Antibody mutations against a Pseudonocardia DUF302 protein

The target was a DUF302 domain-containing protein from Pseudonocardia, possibly a single domain of it.

Target sequence: MNDVLITLSTDNFQQTVARLERELADRGLDVFARVDHAANAKTVGLRMPATLVLTFGSPLAGTPLMIDTPDLALDLPLRVLIRQTDHGVELVSTNPEALLERHGLAPASAAPLNGIKTIMSAAAGVRP

The binder was an antibody Fv, numbered here sequentially along each chain.

Starting design: VH: QVQLVESGGGVVQPGRSLRLSCAASGFISSFDEMHWVRQAPGKGLEWVALILMKNDIKYYSDSVKGRFTISRDNSKNTLYLQLKSLRPDDTAVYYCVGLYDPSSDEDYDHWGQGTLVTVSS VL: DIQMTQSPSSLSASIGDRVTITCRASRHVYKFLNWYQHKPGRAPKLLIYEANKLQAGVPSRFSGSGSGTDFTFTISSLQPEDFATYYCQQMYLMMTAFGGGTKVDIK

Predicted starting complex, target first:
């Protein structure tokens, strides 16, 4: 089981970020944090490829999981990494099933978190 | 295409001050970074200074630190370079440069045609 | 600071020749290296960014390679419009630096 999910975007970095934010808003998900690693690098005199982490979620989905398994609070809410590579723009997130398995839970317990897969595909511009 | 046009160059005596301007045909706030680059007669390109357009953080080459100040006025779409305590070895063509984020669809760099500063007694 | 050492400082070549210019950084700059073309009376023109990526509108006879400290710029078949001075520039540090330049003259 892969620890992370990786999806290649059909668009450039800025368009991919905008689409992810739009997909989150359309699903009623709040963005709790943004970490712009490339911007942070510039404050200490360094450049790096575009690299952004968005932390987002729904307390409705996460609260029961964290009550039942308190250590999950270290790993929730989920995050999506958007990064520029030589092969294009990638979205990367934790695989929810692998996460719950590490906490001794059945993979089916990941069902409330599996929406991340659909969000990543939609943000990447990949539709059925 | 954004066009950049430098002005304010001229002949000045050592120790004097001069302010260079770089007017843009588009919004300078759209650049990720703006720079000044110079070329002295018969010499290569030398980076002088930059400003980060998002947060106004500035970096200077050691040759000008403490004497030159980079700044901008977004409402006027203008980048500035204030040159103080000028020396003969500051004689150069000064180029204004705008850089977009490499991850965007915009052409990465935009250069002006330069303005000549001559420092002589 | 990072020093950029460019070789050769000048060269003479004929139309159709393969031209190779090298650039060495005093410290590791990963792939953050640009190549510029500069002709008298004109602004510098970006040809290559991130060591090996061709800027839009730049002919495919121009190429770049390398990472870390050692970089190579190549013109596969020199054309009349390619006589110019070429500069590398490291872009890893915000305090960027150009190489000393390579003047390419007609033989």
């Amino acid at each position: 089981m892969n620890d992370v999910l990786i999806t290649l975007s059909t668009d450039n970095f800025q368009q991919t970020v905008a689409r992810l934010e739009r997909e989150l808003a359309d699903r009623g998900l709040d963005v709790f944090a943004r970490v712009d690693h490339a911007a942070n690098a510039k404050t200490v005199g360094l450049r790096m490829p575009a690299t952004l982490v968005l932390t987002f979620g729904s307390p409705l989905a996460g609260t029961p999981l964290m009550i039942d398994t308190p250590d999950l609070a270290l790993d929730l809410p989920l995050r999506v990494l958007i990064r520029q590579t030589d092969h294009g723009v990638e979205l990367v997130s934790t695989n929810p099933e692998a996460l719950l398995e590490r906490h001794g839970l059945a993979p089916a317990s990941a069902a409330p978190l599996n929406g991340i897969k659909t969000i990543m595909s939609a943000a990447a511009g990949v539709r059925p | 295409q954004v066009q950049l046009v430098e002005s304010g160059g001229g002949v000045v005596q050592p120790g004097r001050s001069l302010r260079l301007s770089c007017a843009a045909s588009g919004f300078i706030s759209s650049f990720d970074e703006m720079h000044w680059v110079r070329q002295a007669p018969g010499k290569g390109l030398e980076w002088v200074a930059l400003i980060l357009m998002k947060n106004d953080i500035k970096y200077y080459s050691d040759s000008v630190k403490g004497r030159f100040t980079i700044s901008r006025d977004n409402s006027k779409n203008t980048l500035y370079l204030q040159l103080k305590s000028l020396r003969p070895d500051d004689t150069a063509v000064y180029y204004c440069v705008g850089l977009y984020d490499p991850s965007s669809d915009e052409d990465y760099d935009h250069w002006g045609q330069g303005t000549l500063v001559t420092v002589s007694s | 600071d990072i020093q950029m050492t460019q070789s050769p400082s000048s060269l003479s070549a004929s139309i159709g020749d393969r031209v190779t210019i090298t650039c060495r950084a005093s410290r590791h700059v990963y792939k953050f290296l640009n190549w510029y073309q500069h002709k008298p009376g004109r602004a510098p023109k970006l040809l290559i960014y991130e060591a090996n990526k061709l800027q839009a509108g730049v002919p495919s006879r121009f190429s770049g390679s390398g990472s870390g400290t050692d970089f190579t710029f190549t013109i596969s078949s020199l054309q009349p419009e390619d006589f110019a001075t070429y500069y590398c520039q490291q872009m890893y540090l915000m305090m960027t630096a150009f190489g000393g330049g390579t003047k390419v003259d007609i033989k």

The site centred on the target's helical Lys42 to Val44 and the following loop, Gly45 to Ala50. It also took in Asn12 to Gln14, Gln84 and Asp86. All structures and outcomes were computed by a prediction model, and none was measured.

The first mutant combined heavy-chain Asp32 to Ser with light-chain Tyr92 to Leu, for a large predicted loss in affinity. Asp32, in CDR-H1, had formed a salt bridge with target Lys42, which the neutral serine only grazed. Leu92, in CDR-L3, kept the tyrosine's packing on target Leu46 and backbone hydrogen bond with Arg47. The lost charge pair was the visible change, though either mutation could have been responsible.

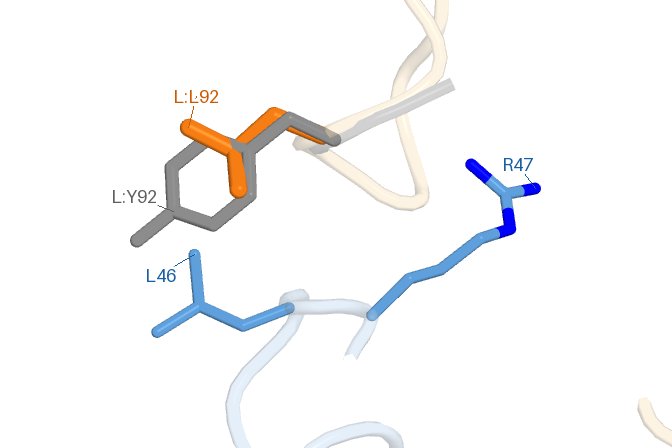
Light-chain Tyr92 to Leu beside target Leu46 and Arg47, with the old side chain gray, the new one orange and target residues blue. Dashes in these pictures mark polar contacts in a single prediction; the discussion ignores those that don't recur across predictions.

With heavy-chain Tyr59 to Phe and light-chain Phe32 to Val, Lys53 to His and Tyr92 to Glu, the antibody was predicted to bind far less tightly. The model could not place it reliably. The mutations removed the Tyr59 hydroxyl that bonded to the target backbone, shrank the side chain covering target Met48 and Pro49, and replaced a salt-bridge partner of Asp86. They also put a charge where Tyr92 had met the hydrophobic target Leu46.

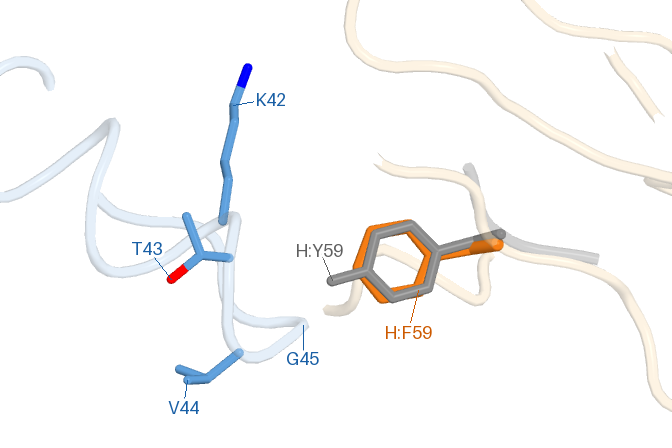
Heavy-chain Tyr59 to Phe beside target Lys42, Thr43, Val44 and Gly45.

Heavy-chain Glu33 to Leu and Asp105 to Leu were together predicted to be strongly destabilizing for binding. Glu33 had paired with both target Lys42 and Arg47, whereas leucine only brushed Arg47. Leu105, in CDR-H3, lost the hydrogen bond to target Asn12. Heavy-chain Asp101 picked up a salt bridge with Lys42, but apparently could not replace an acid serving both basic residues.

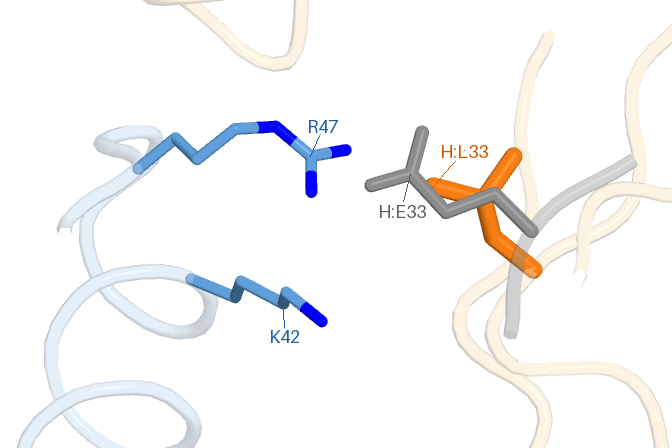
Heavy-chain Glu33 to Leu beside target Lys42 and Arg47.

Under heavy-chain Asp32 to Trp and His35 to Asp, the predicted interface became much weaker. No dependable pose emerged. Tryptophan put a bulky ring in place of an acid paired with target Lys42, and a new acid where His35 had skirted Arg47 was evidently no compensation.

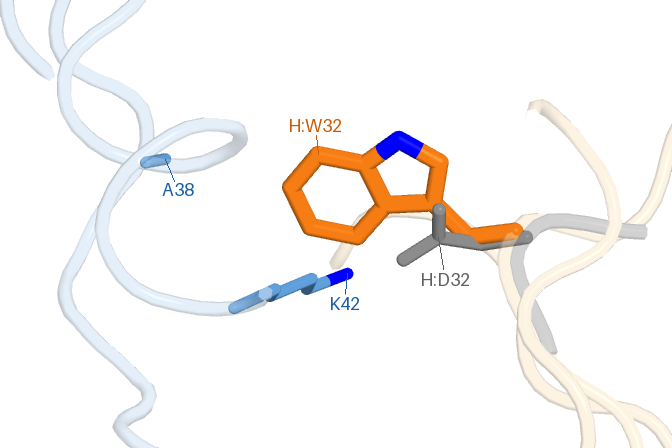
Heavy-chain Asp32 to Trp beside target Ala38 and Lys42.

Heavy-chain Leu50 to Gln with light-chain Met94 to Ser gave a large loss in predicted affinity. The pose was uncertain. Leu50, in CDR-H2, had hardly touched target Arg47, but Met94, in CDR-L3, had lain against Lys42, Gly45 and Arg47. Serine was probably too short to fill that space.

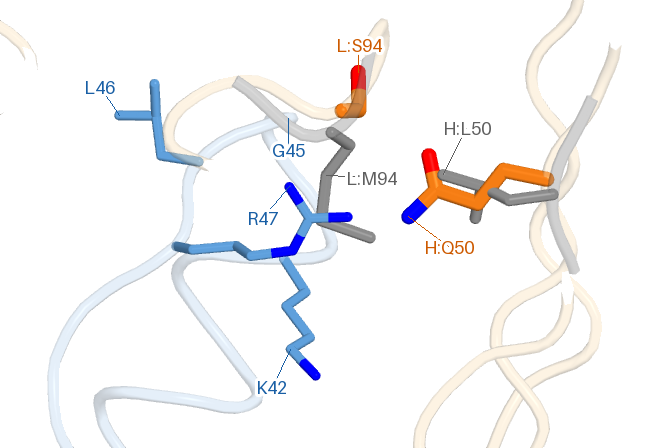
Light-chain Met94 to Ser and heavy-chain Leu50 to Gln, overlaid on the working design's pose, with target Lys42, Gly45, Leu46 and Arg47.

A mutant with light-chain Val29 to Ile, Gln55 to Glu, Met94 to Ser and Met95 to Pro was expected to bind less tightly than the working design. Of these positions, only 94 had steady target contacts. Ser94 kept the backbone hydrogen bond with target Gly45 and added a hydrogen bond to Arg47, but lost the methionine's packing. Heavy-chain Tyr59 and light-chain Leu93 each lost a hydrogen bond too, suggesting a looser fit along the target loop.

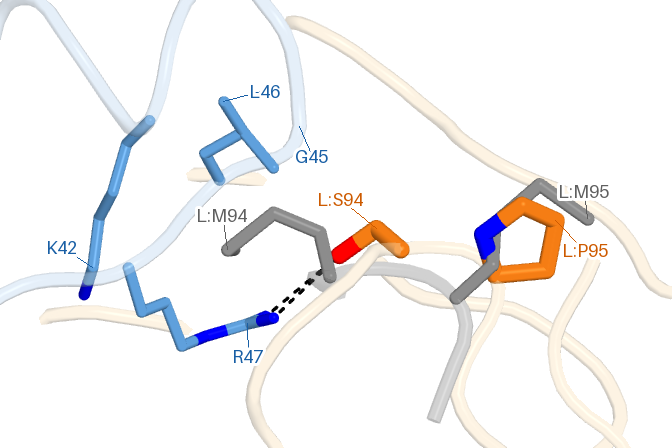
Light-chain Met94 to Ser and Met95 to Pro beside target Lys42, Gly45, Leu46 and Arg47.

Heavy-chain Ser103 to Leu and Asp105 to Tyr came out roughly neutral for predicted binding. Leu103 extended the serine's packing from target Phe13 to Gln84, and heavy-chain Asp101 gained a hydrogen bond to Gln14. Tyr105 lost the bond to target Asn12, and light-chain Lys53 lost its salt bridge with Asp86. Gains and losses may have cancelled, and the working design stood.

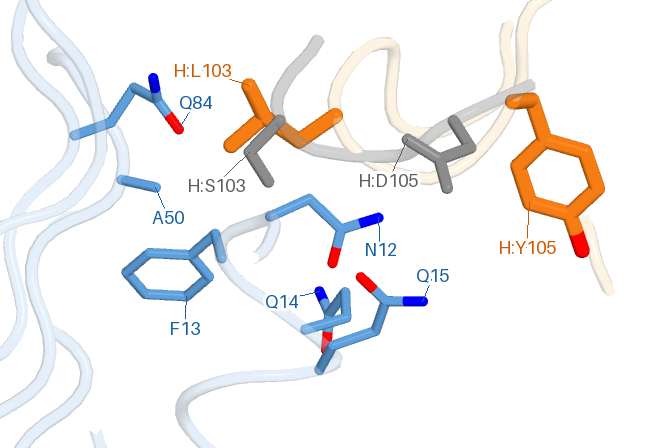
Heavy-chain Ser103 to Leu and Asp105 to Tyr beside target Asn12, Phe13, Gln14, Gln15, Ala50 and Gln84.

Light-chain Leu93 to Tyr and Met94 to Gly left the modelled interface far weaker. The mutant had no trustworthy pose. Leu93 had bonded to target Arg47 through its backbone, while Met94 had supplied side-chain packing. Glycine removed that side chain entirely and may have made CDR-L3 too flexible.

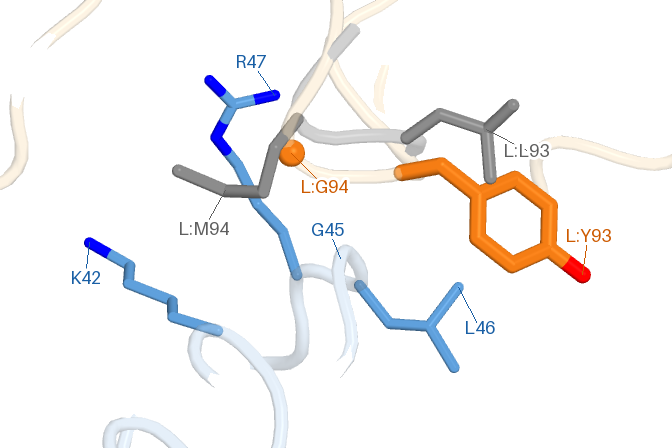
Light-chain Met94 to Gly and Leu93 to Tyr, overlaid on the working design's pose, with target Lys42, Gly45, Leu46 and Arg47.

For heavy-chain Asp32 to Phe and Glu33 to Ser, the prediction was a steep fall in affinity. The model settled on no convincing complex. Both CDR-H1 acids were gone, which presumably left target Lys42 and Arg47 short of countercharge.

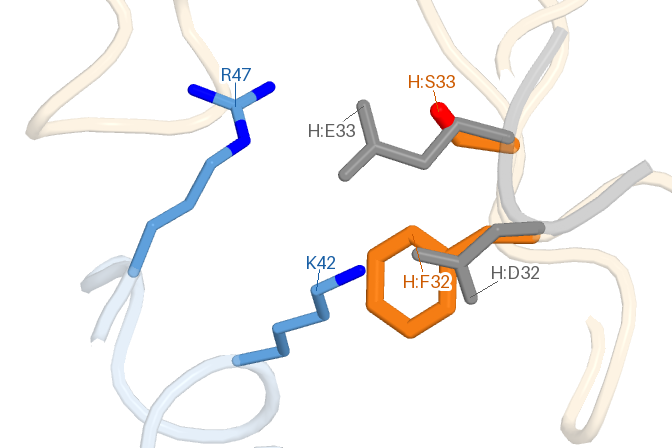
Heavy-chain Asp32 to Phe and Glu33 to Ser, overlaid on the working design's pose, with target Lys42 and Arg47.

The mutant carrying heavy-chain Ile57 to Asn and Ser103 to Leu, plus light-chain Tyr92 to Gln and Met94 to Tyr, was predicted to bind much less tightly. Its pose was unresolved. Polar amides replaced the side chains resting on target Thr43 and Leu46, and a rigid ring replaced the pliable Met94. Leu103 had been tolerated earlier, making these three the likelier causes.

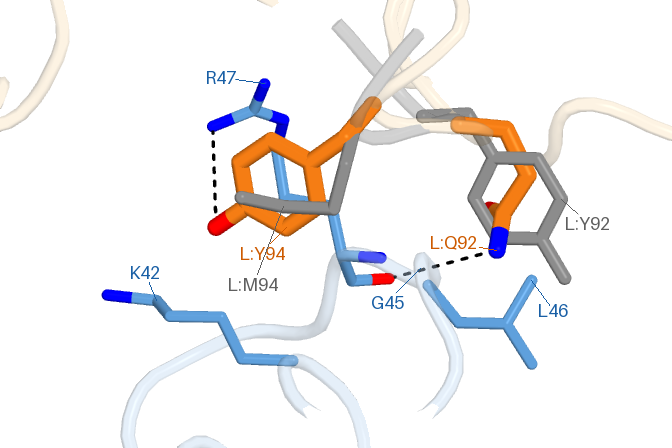
Light-chain Met94 to Tyr and Tyr92 to Gln beside target Lys42, Gly45, Leu46 and Arg47.

Light-chain Leu93 to Gln and Thr96 to Gly were predicted to stabilize binding, and this mutant became the working design. Gln93 kept the backbone hydrogen bond to target Arg47. Gly96 gave up the threonine's marginal contact with that arginine, and light-chain Met91 stopped packing against it. The contacts did not explain the gain.

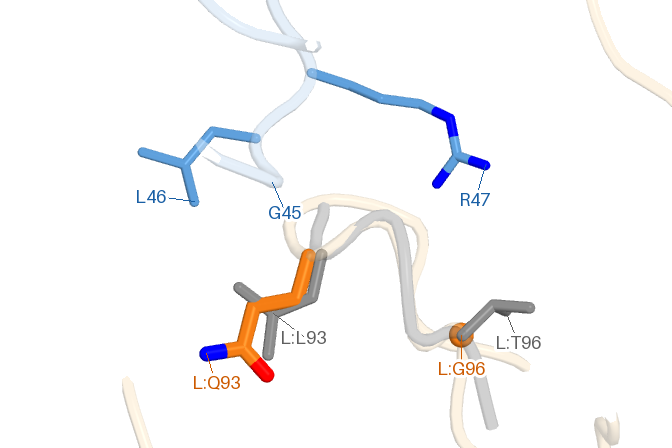
Light-chain Leu93 to Gln and Thr96 to Gly beside target Gly45, Leu46 and Arg47.

With heavy-chain Tyr59 to Phe and Asp101 to Tyr, the computed interface weakened. In the working design, Tyr59 of CDR-H2 hydrogen-bonded to the backbone of target Lys42, Thr43 and Gly45. Phenylalanine still lay on Gly45 but made none of those bonds. Position 101 lost only a faint contact with target Gln14, so the missing hydroxyl was the more plausible cause.

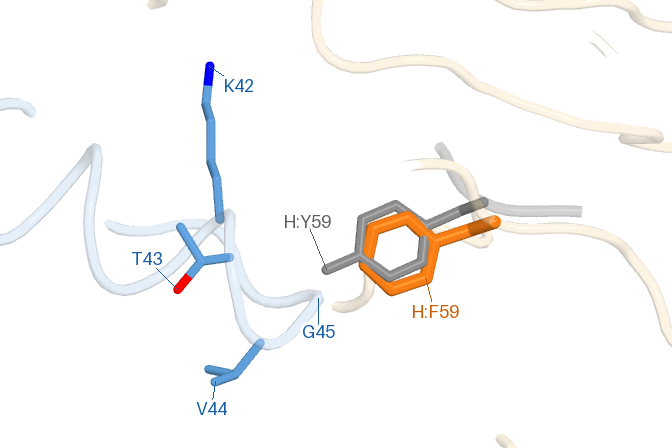
Heavy-chain Tyr59 to Phe beside target Lys42, Thr43, Val44 and Gly45.

Heavy-chain Leu52 to Ile, Tyr59 to Phe and Ser103 to Ala, with light-chain Tyr92 to Ile, brought a large predicted loss in affinity. Ile52 preserved the packing on target Lys42. Phe59 touched target Val44 and Gly45 but again lacked the hydrogen bonds. Ala103 lost the contact with target Phe13, and Ile92 kept its backbone bond with Arg47 but no longer covered Leu46. These losses probably added up.

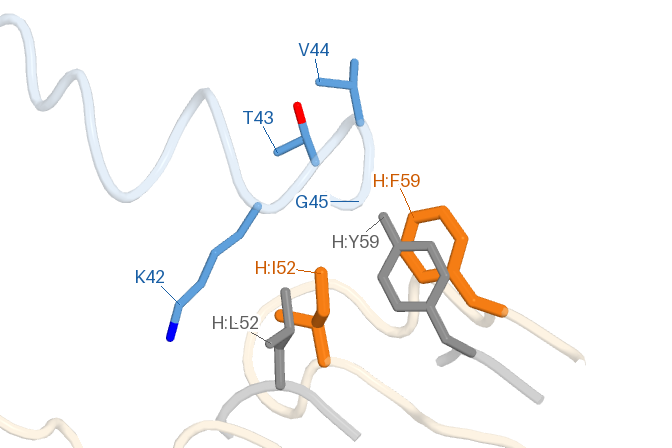
Heavy-chain Tyr59 to Phe and Leu52 to Ile beside target Lys42, Thr43, Val44 and Gly45.

A mutant with heavy-chain Met53 to Ile and Asp105 to His, plus light-chain Val29 to Ile and Met95 to Lys, was predicted to bind more tightly. It became the working design. His105 traded the hydrogen bond to target Asn12 for a glancing contact with Gln14, and the other mutated positions had no steady target contact. The unchanged heavy-chain Ser103, however, gained a backbone hydrogen bond with target Phe13, and both bonded to and packed against Gln84. CDR-H3 may have seated better, though no single mutation could be credited.

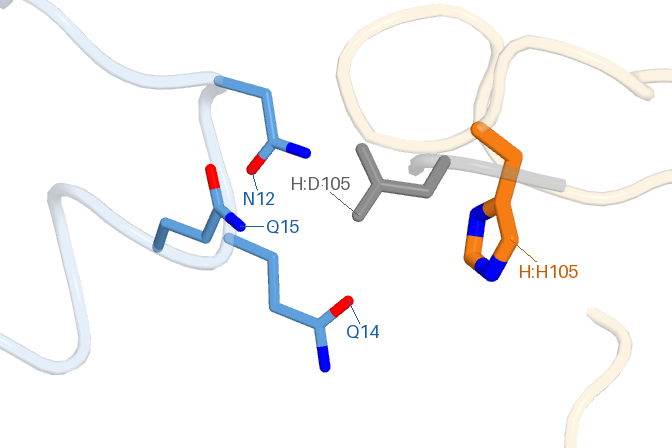
Heavy-chain Asp105 to His beside target Asn12, Gln14 and Gln15.

Heavy-chain Tyr100 to Arg and light-chain Met94 to Leu were computed to be stabilizing for binding, and both were carried forward. Neither residue at position 100 held a steady target contact. Leu94 matched the methionine's packing on target Lys42, Gly45, Leu46 and Arg47 and kept the backbone bond with Gly45. Light-chain Phe32 gained packing on Arg47, while heavy-chain Asp32 lost its salt bridge with Lys42. That bridge was apparently dispensable here, but the source of the gain was unclear.

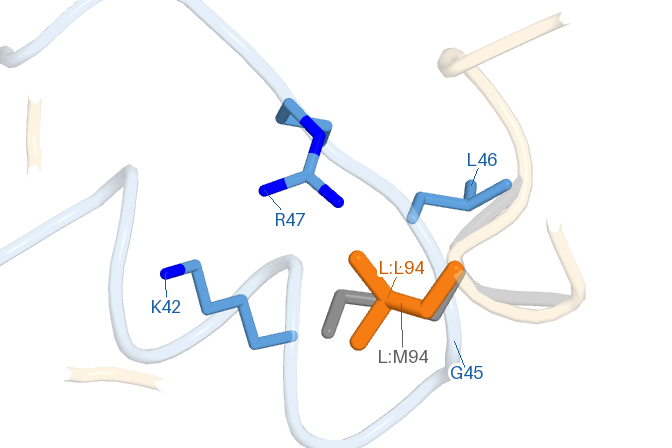
Light-chain Met94 to Leu beside target Lys42, Gly45, Leu46 and Arg47.

Under heavy-chain Ile28 to Leu and His105 to Asp, with light-chain Gln93 to Leu and Leu94 to Val, the predicted interface became far weaker. The shorter Val94 no longer reached target Leu46, although Leu93 restored a backbone bond to Arg47. Neither Leu28 nor Asp105 held a target contact, and heavy-chain Ser103 lost its hold on target Phe13 and its hydrogen bond to Gln84. This was consistent with position 105 influencing how CDR-H3 sat.

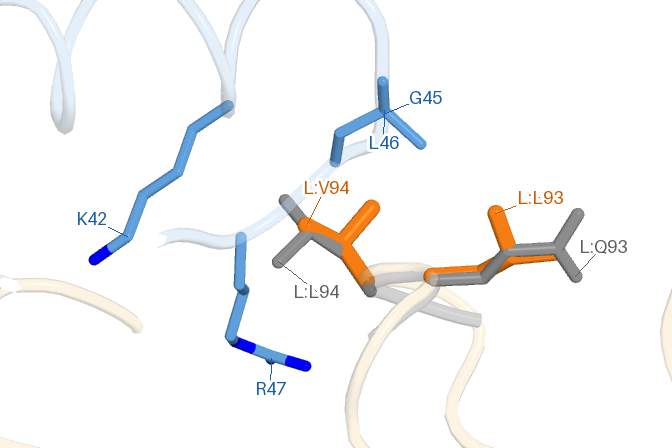
Light-chain Leu94 to Val and Gln93 to Leu beside target Lys42, Gly45, Leu46 and Arg47.

Heavy-chain Leu52 to Lys and Leu99 to Phe produced a sharp drop in predicted affinity. No reliable pose was found. Leu52 had rested against target Lys42, so a lysine there probably brought like charges together. The larger Phe99 may also have crowded target Arg47, which the leucine had only skimmed.

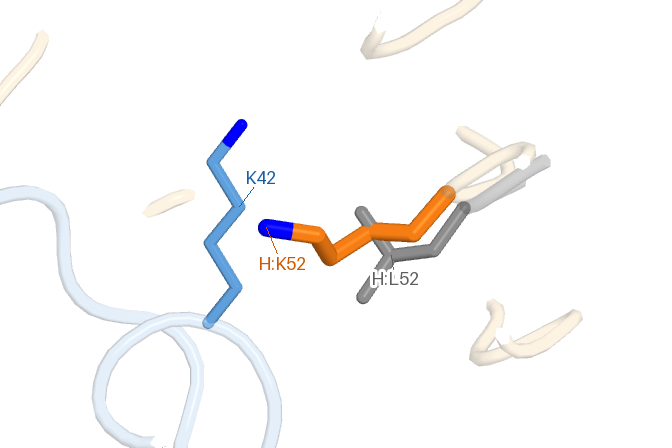
Heavy-chain Leu52 to Lys, overlaid on the working design's pose, with target Lys42.

The best design was therefore the working design that had gained heavy-chain Arg100 and light-chain Leu94. It also carried heavy-chain Ile53 and His105 and light-chain Ile29, Gln93, Lys95 and Gly96. It was predicted to bind far better than the starting design, with a confidently modelled interface.

Final design: VH: QVQLVESGGGVVQPGRSLRLSCAASGFISSFDEMHWVRQAPGKGLEWVALILIKNDIKYYSDSVKGRFTISRDNSKNTLYLQLKSLRPDDTAVYYCVGLRDPSSHEDYDHWGQGTLVTVSS VL: DIQMTQSPSSLSASIGDRVTITCRASRHIYKFLNWYQHKPGRAPKLLIYEANKLQAGVPSRFSGSGSGTDFTFTISSLQPEDFATYYCQQMYQLKGAFGGGTKVDIK

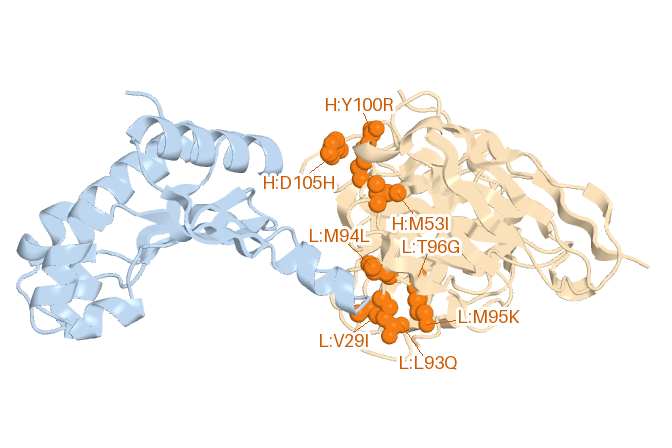
The final complex, with the target pale blue, the binder pale orange and side chains that differ from the start as orange spheres.

The predictions favored a binder built around the target's Lys42 to Pro49 stretch, though mutations always came in groups and individual roles remained inferences. On the heavy chain, they favored Glu33 between target Lys42 and Arg47, aliphatic residues at 52 and 57 against Lys42 and Thr43, and Tyr59 with its hydroxyl on the target backbone. Ser103 and Ser104 held the target's Asn12 to Gln14 patch, with Ser103 also reaching Gln84. On the light chain, they favored Phe32 over target Arg47 to Pro49, Tyr92 on Leu46, and leucine or methionine at 94, with the CDR-L3 backbone bonded to Gly45 and Arg47. Light-chain Lys31 and Lys53 paired with target Asp86.

The changes to avoid, on these predictions, were removing the CDR-H1 acids or the heavy-chain Tyr59 hydroxyl, placing a positive charge against target Lys42, replacing light-chain Tyr92, and putting a short or aromatic residue at light-chain 94. The predicted gains came from mutants that kept this core chemistry and varied the residues around it.